# Shaping a minibinder against a gamma-glutamylcyclotransferase family protein

A tyrosine, set just after a glycine and a proline in a surface loop, was the landmark of this site. The target was a gamma-glutamylcyclotransferase family protein from Gammaproteobacteria, and an 81-residue minibinder lay against it using its second and fourth helices. No affinity was ever measured here, and the structures and outcomes alike were computed predictions.

Target sequence: MNHLHQAIQRCPRVAVYGTLKHGHRNHHWLNGADMLGQDRLTGITLYDLGPYPGAKLTPSTGVTVEVYAINAEQLARLDQLEGYFHHAPSQGLYNRTTLPTQYGDAWCYIYNPAVEQGSLMDSGEW

Starting binder sequence: PSEEEIRRIEARADRLIEETAEAARRGEYAEAFQRLAELIVAVWKLPKERRGPVVEKAREAMEGVPPEIARVIMNRAEALL

Co-folded model of the target and the binder:
């Protein structure tokens, strides 16, 4: 069983907080995915990097996300965009982990490179 | 930005391109992606019309980088710049 099918069997949803959101420049990477709705996640902290945001896996007052139902092919495309490496998750551009949402658990991309405290987005909205 | 600031950013971008590619060739992917992140943030500060040439320099620098890694680097740069 390939790792993408296992990931989707475990969790068939993704929560996005940045350029993949509806109306943002990379939303088309989610083509074919049904939007389940919005949520606000307190398990991540959002940082503004300029051209895109990054999330760290630390508590916050909330980050607004959009949650989408996805299949293995869609997850593969997102992993390619985000530079997620299944065999070495900490060596890619992003890692990903499951986080609870009101629509069920969802995969959330977690930014591996260092971020500056000054780039923190208290609003949680990118 | 002033013309002098643009030249400064472009010079830094050239160095970051080289550092990204060299780290990737060595299999140091965490380092490569750290340099890539810095490159994208730097190039974003350029006027939009000056970004394309930098992206093309990055593409030319991918020789010797494992193809799967090069694809991620270039997809990310093209998606964001």
């Amino acid at each position: 069983m390939n790792h993408l099918h296992q990931a989707i069997q475990r969790c068939p949803r993704v929560a996005v907080y940045g350029t993949l959101k509806h109306g943002h420049r990379n939303h088309h990477w989610l083509n074919g995915a049904d939007m389940l709705g919005q949520d606000r996640l307190t398990g991540i902290t959002l940082y503004d990097l300029g051209p895109y945001p990054g999330a760290k896996l630390t508590p916050s007052t909330g980050v607004t996300v959009e949650v989408y139902a996805i299949n293995a092919e869609q997850l593969a495309r997102l992993d390619q965009l985000e530079g997620y490496f299944h065999h070495a998750p900490s060596q890619g551009l992003y890692n990903r982990t499951t986080l609870p949402t009101q629509y069920g658990d969802a995969w959330c991309y977690i930014y591996n490179p260092a971020v500056e405290q000054g780039s923190l987005m208290d609003s949680g909205e990118w | 930005p002033s013309e002098e600031e643009i030249r400064r950013i472009e010079a830094r971008a050239d160095r970051l391109i080289e550092e990204t590619a060299e780290a990737a060739r060595r299999g140091e992917y965490a380092e490569a992606f750290q340099r890539l992140a810095e490159l994208i943030v730097a190039v974003w500060k350029l006027p939009k019309e000056r970004r394309g040439p930098v992206v093309e320099k990055a593409r030319e620098a991918m020789e010797g980088v494992p193809p799967e890694i090069a694809r991620v680097i270039m997809n990310r740069a093209e998606a964001l710049l």

Binder helices 2 and 4 both reached that tyrosine, target Tyr52, and both touched target Phe85 and Leu93. Each candidate was compared with the parent sequence, meaning the best design up to that point.

## Around target Phe85 and the neighbouring loops

In the F33R variant, predicted recognition of the target was far poorer than in the parent sequence. Binder Phe33, on helix 2, had rested against target Phe85, Gly92 and Leu93, whereas with arginine the binder could not be placed reliably at all. A charged, flexible side chain was probably a bad match for this nonpolar patch.

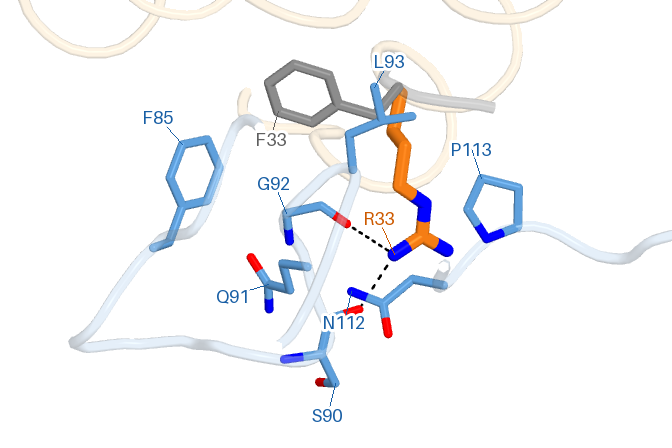
The F33R swap near target Phe85, Gly92 and Leu93, with the old side chain in gray, the new one in orange and target residues in blue. These views use one predicted model apiece and draw its polar contacts as dashes; the text follows the consensus of the predictions, so the two can differ.

For I69L, on helix 4, the predicted binding outlook was neutral. Binder Ile69 had sat against target Phe85, which the leucine only grazed. Binder Tyr29 picked up contact with that ring, perhaps compensating, while binder Gln34 lost its hold on target Pro113 and Ala114. The swap was not kept.

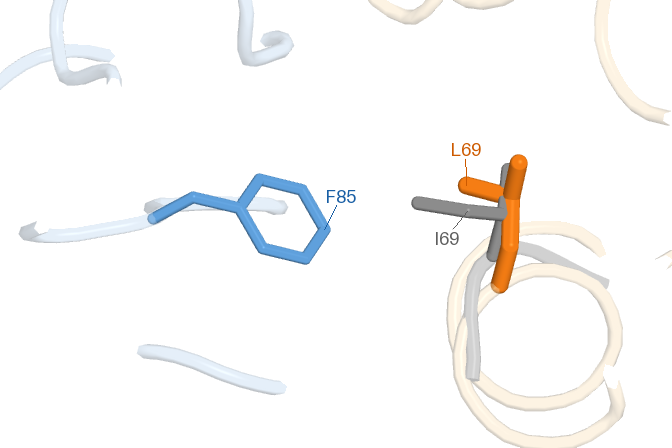
The I69L swap beside target Phe85.

Introducing Q34L and V72I together left the predicted affinity about where it was. On helix 2, binder Gln34 had leaned on target Pro113 and hydrogen-bonded to the backbone of Ala114; leucine, with no polar tip, merely brushed the proline. On helix 4, binder Val72 had covered target Gly83 and Phe85, while isoleucine made only glancing contact with Gln80 and Gly83. Binder Ala37 also left target Pro113, but binder Tyr29 again met target Phe85, which may have offset the losses. Neither swap went forward.

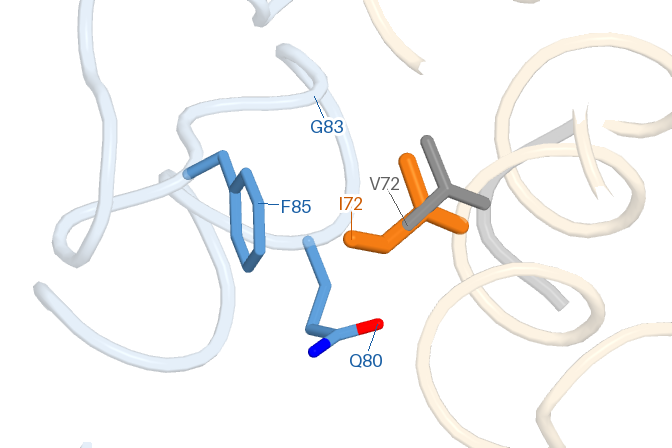
The V72I swap with target Gln80, Gly83 and Phe85.

As far as predicted binding went, the pair V41K and V72A was detrimental. Binder Val41, on helix 2, had made a nonpolar contact with target Leu49, and lysine only skimmed Leu49 and Pro51. Binder Ala72 kept target Phe85 but not Gly83. Elsewhere, binder Arg76 gained target Tyr52 and binder Ala37 lost target Pro113. Both swaps thinned the local packing, so either could have been responsible.

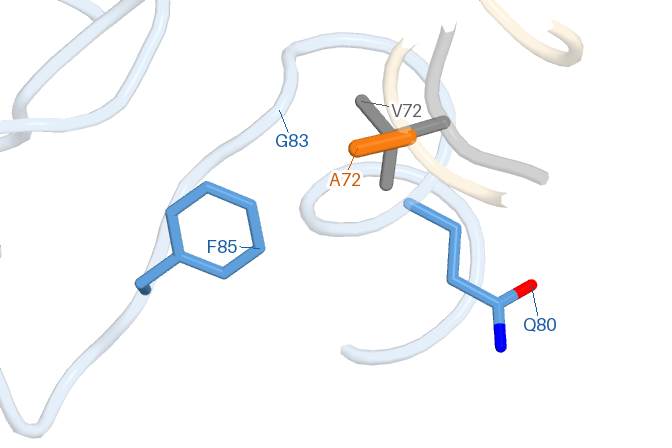
The V72A swap with target Gln80, Gly83 and Phe85.

The F33Y candidate was predicted to recognize the target less well than the parent sequence. Tyrosine retained the phenylalanine's contacts with target Gly92 and Leu93 but exchanged Phe85 for Gln91, and binder Val72 came away from target Phe85 too. The added hydroxyl needs room and a polar partner, and it may have drawn the ring out of its nonpolar seat.

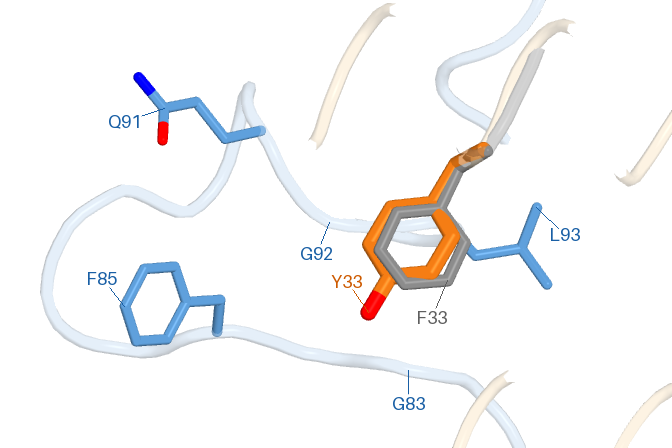
The F33Y swap among target Phe85, Gln91, Gly92 and Leu93.

The computed binding outlook for V72Y was negative. Like valine, the tyrosine touched target Phe85, but it lay against Gln80 in place of Gly83. A glycine lets a compact side chain approach the backbone closely, and the large ring probably could not use that space in the same way.

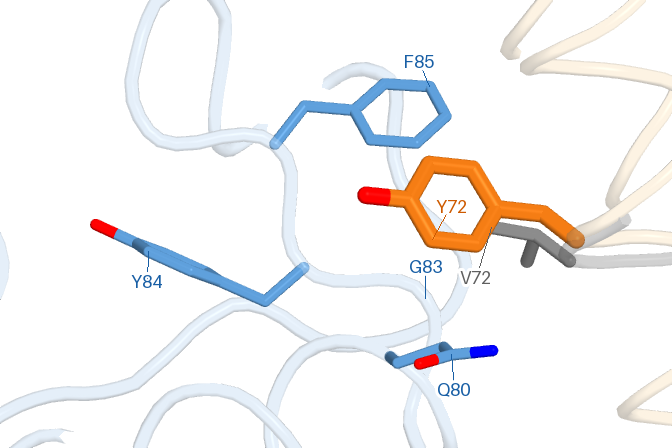
The V72Y swap with target Gln80, Gly83, Tyr84 and Phe85.

Putting F33S into the binder lowered its predicted affinity. Serine hydrogen-bonded to the backbone of target Gln91 and Leu93 and still touched Gly92, but the ring's packing against Phe85 and Leu93 was gone. Binder Tyr29 reached target Phe85, and binder Gln34 lost target Pro113 and Ala114. The new polar bonds apparently did not repay the loss of buried nonpolar surface, a reading consistent with phenylalanine outranking every more polar replacement tried.

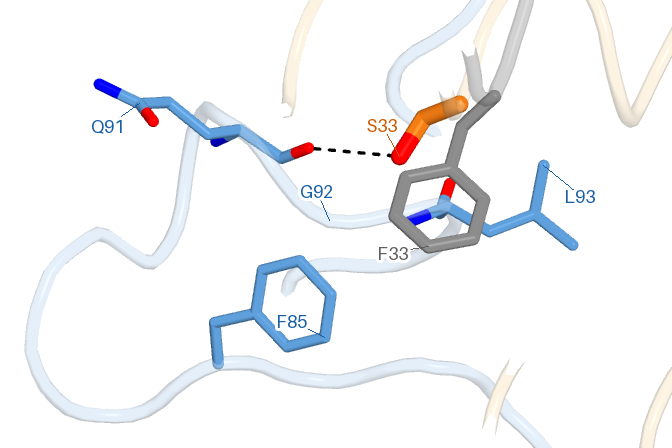
The F33S swap with target Phe85, Gln91, Gly92 and Leu93.

## Toward the ends of binder helix 2

For modelled binding, V41L was detrimental. Leucine kept the valine's contact with target Leu49 and added Pro51, but the neighbouring binder Ile40 lost that same proline. The longer side chain seemed to displace a neighbour without enlarging the interface.

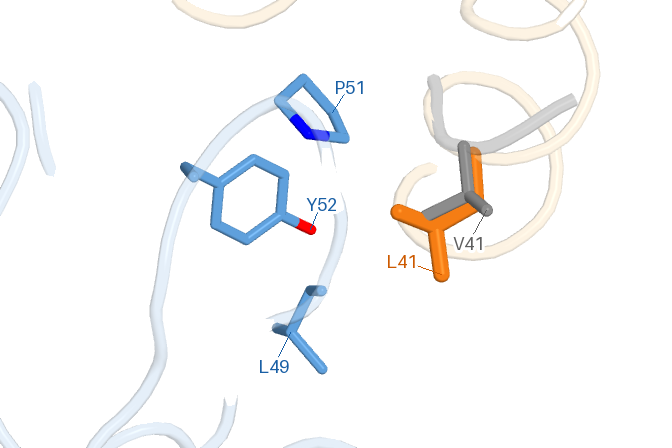
The V41L swap beside target Leu49, Pro51 and Tyr52.

With A30M, predicted recognition was poorer than in the parent sequence. The backbone of binder Ala30 had hydrogen-bonded to the backbone of target Gln91. Methionine lay against target Asn112 instead, and binder Ala37 parted from target Pro113. A bond between backbones needs a close approach, which the extra bulk may have prevented. The starting design remained the parent sequence.

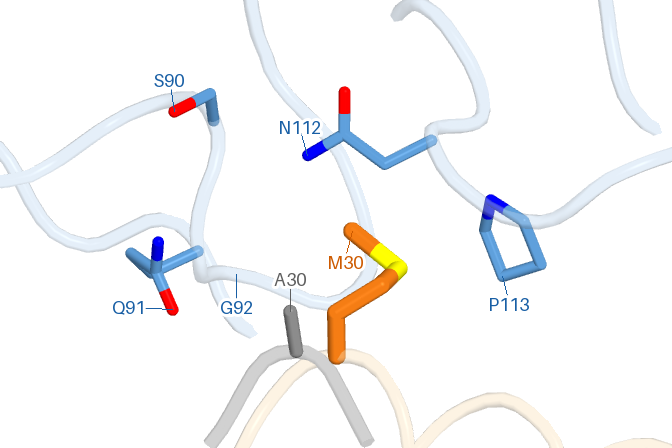
The A30M swap near target Gln91, Asn112 and Pro113.

## The loops bearing target Pro51 and Pro113

For E19A together with L80V, the predicted binding outlook was positive. Binder position 19, on helix 1, had no persistent contact with the target as either residue. At the end of helix 4, binder Val80 preserved the leucine's backbone hydrogen bond to target Arg25 and its contact with Tyr52, and it added Pro51. Binder Arg76 also settled against target Tyr52. The shorter side chain may have fitted this loop more snugly, although alanine favors helices and could have helped indirectly. The effects were not separated, and both swaps entered the parent sequence.

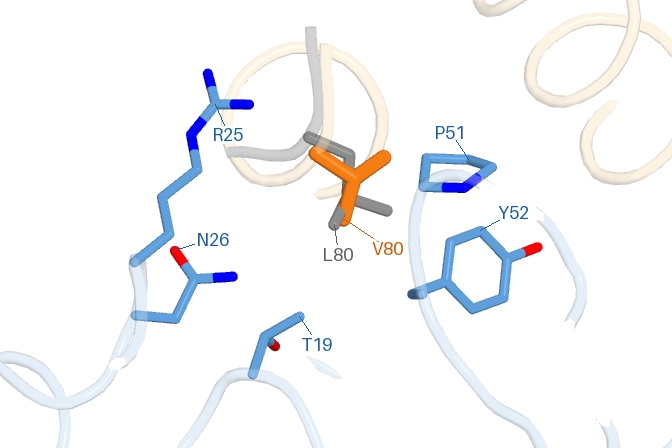
The L80V swap with target Arg25, Pro51 and Tyr52.

Introducing Q34M into this new parent sequence reduced its predicted affinity. The glutamine's contact with target Pro113 and hydrogen bond to the Ala114 backbone both disappeared, methionine found no lasting partner, and binder Ala37 lost target Pro113 as well. Methionine has a similar reach but no amide, which probably helped to hold this edge of the interface.

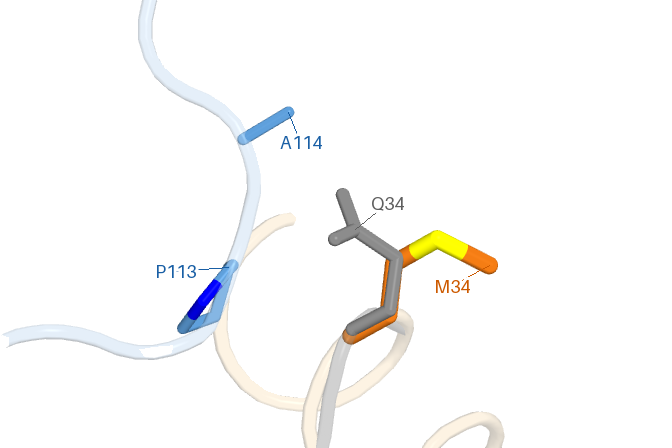
The Q34M swap beside target Pro113 and Ala114.

As far as computed binding went, combining V72A with V80A was detrimental. Binder Val72 had rested on target Phe85 in this parent sequence, while alanine only brushed Phe85 and Gln80. Binder Ala80 still touched target Pro51 and Tyr52 but lost the backbone hydrogen bond to Arg25, and binder Arg76 no longer lay against target Tyr94. Trimming both valines may have seated helix 4 less securely, though the cost could not be assigned to either alone.

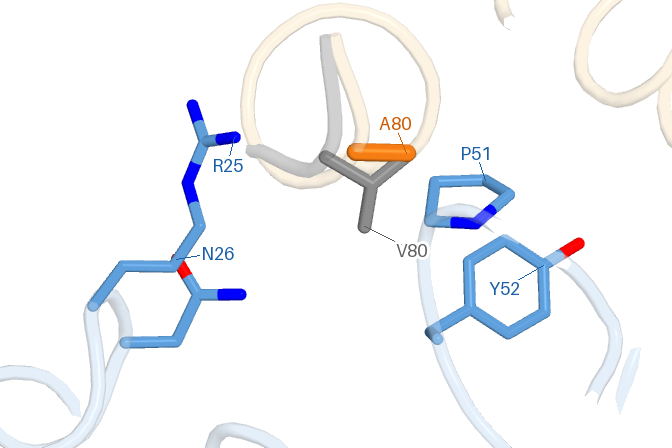
The V80A swap with target Arg25, Asn26, Pro51 and Tyr52.

## Between target Tyr52 and Leu93

In the R76H variant, predicted recognition improved over the parent sequence. Binder Arg76, on helix 4, had formed a salt bridge with target Glu82 and a hydrogen bond with Tyr94, while lying against Tyr52, Leu93 and Tyr94. Histidine kept only the contacts with target Tyr52 and Leu93. Binder Tyr29 gained target Gln91 as binder Ala30 lost its backbone bond there, and binder Val72 regained target Gly83.

The contacts alone did not explain the gain. One possibility is that a compact ring cost less to immobilize and strip of water than a long, charged side chain. The swap was carried forward.

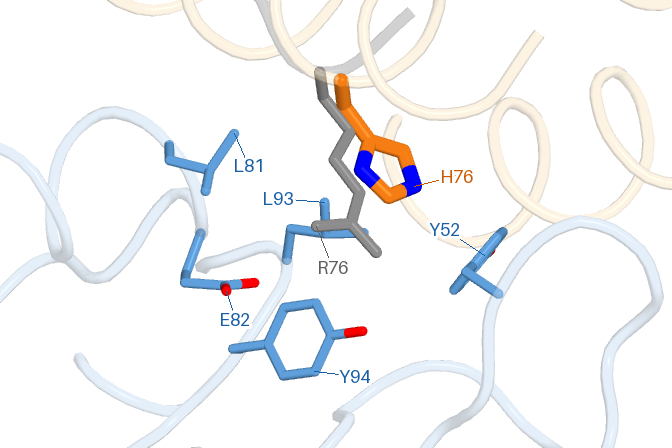
The R76H swap among target Tyr52, Glu82, Leu93 and Tyr94.

The modelled binding outlook for L36F, on helix 2, was positive. Binder Leu36 had made no consistent contact with the target, and phenylalanine only just reached target Tyr52. More changed on helix 4, where binder Val72 moved from target Phe85 to Leu93 and binder Ala79 came against target Pro51 and Tyr52. Binder Ala79 and Val80 also gave up their backbone hydrogen bonds to target Arg25. The larger ring probably acted indirectly, by adjusting how the helices met the target, and it joined the parent sequence.

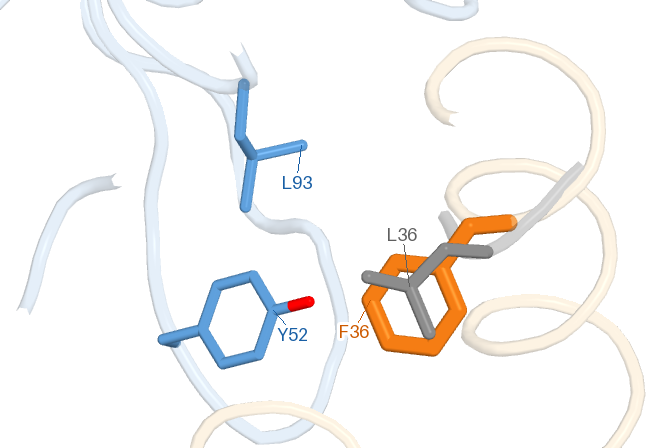
The L36F swap near target Tyr52 and Leu93.

Introducing H76R, a return to arginine, lowered the predicted affinity. Binder His76 had by now been nestled against target Tyr52, Glu82 and Leu93. Arginine kept target Tyr52 and Leu93, restored the Glu82 salt bridge and hydrogen-bonded to the Leu81 backbone. Binder Val80 gained target Tyr52, but the packing that binder Val72 and Ala79 had acquired with L36F was lost. Histidine stayed, having been preferred in both backgrounds, which suggested that fit mattered more here than charge pairing.

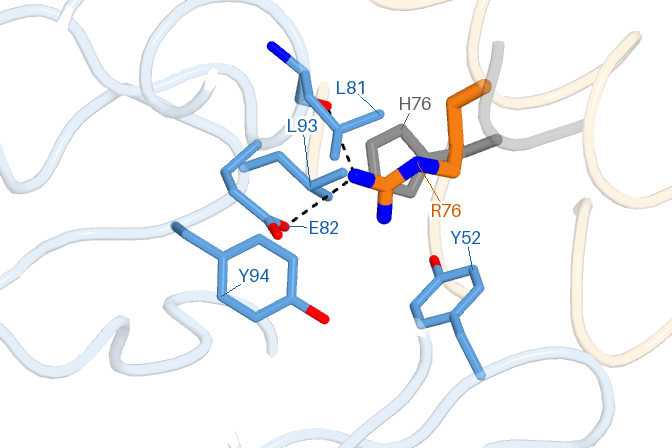
The H76R swap with target Tyr52, Leu81, Glu82 and Leu93.

## The edge at target Pro113 and Ala114

For predicted binding, Q34M in the parent sequence now carrying Phe36 and His76 was strongly detrimental. Methionine again made no stable contact where glutamine had held target Pro113 and Ala114. Binder Tyr29 left target Gln91, binder Val72 slid from target Gly83 and Leu93 to Phe85, and binder His76 gained hydrogen bonds to target Tyr52 and the Leu81 backbone. This wider rearrangement may explain why the penalty was larger than before. Glutamine was retained.

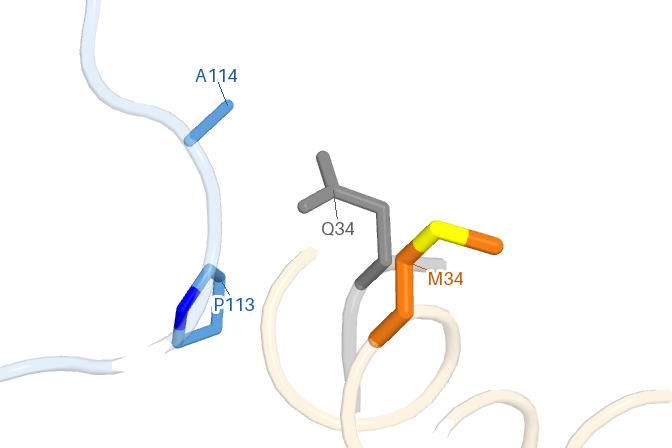
The Q34M swap with target Pro113 and Ala114.

## The interface as a whole

The best design was the L36F candidate, which differed from the start by E19A, L36F, R76H and L80V. It was predicted to bind far better than the starting design, and its interface was modelled with confidence.

Final binder sequence: PSEEEIRRIEARADRLIEATAEAARRGEYAEAFQRFAELIVAVWKLPKERRGPVVEKAREAMEGVPPEIARVIMNHAEAVL

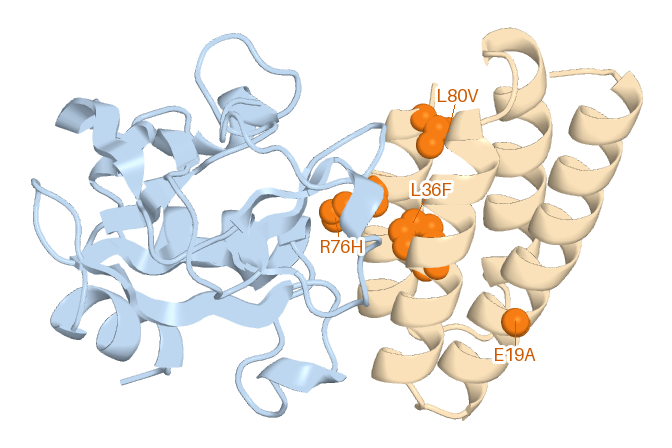
The whole final complex, with the target in pale blue, the binder in pale orange and the side chains that differ from the start as orange spheres.

The predictions favored a largely nonpolar binder face fitted closely to the target's loops. On binder helix 2, that meant phenylalanine at 33 against target Phe85, Gly92 and Leu93, a small residue at 30, and an aromatic ring at 36. Valine was preferred to leucine at 41. Binder Tyr29 and Ala37 met target Gln91 and Pro113 respectively, and binder Ile40 and Trp44 covered the loop around target Pro51, although none of these was varied. Glutamine was the safest choice at binder position 34, where its amide could reach the target backbone, but some early candidates lost that bond without a net penalty.

On binder helix 4, the predictions favored compact side chains: valine at 72 against target Gly83 and Leu93, histidine at 76 among target Tyr52, Glu82 and Leu93, and Ala79 and Val80 beside target Pro51. The gain with Val80 was seen only alongside E19A. Binder position 69, next to target Phe85, accepted isoleucine or leucine.

The changes to avoid for predicted binding were polarity at binder position 33, above all arginine, added bulk at 30 or 41, tyrosine at 72, and methionine at 34. Alanine at 72 also fared poorly when paired with lysine at 41 or alanine at 80. At both 33 and 76, the predictions preferred a well-seated ring to a side chain offering extra hydrogen bonds or a salt bridge.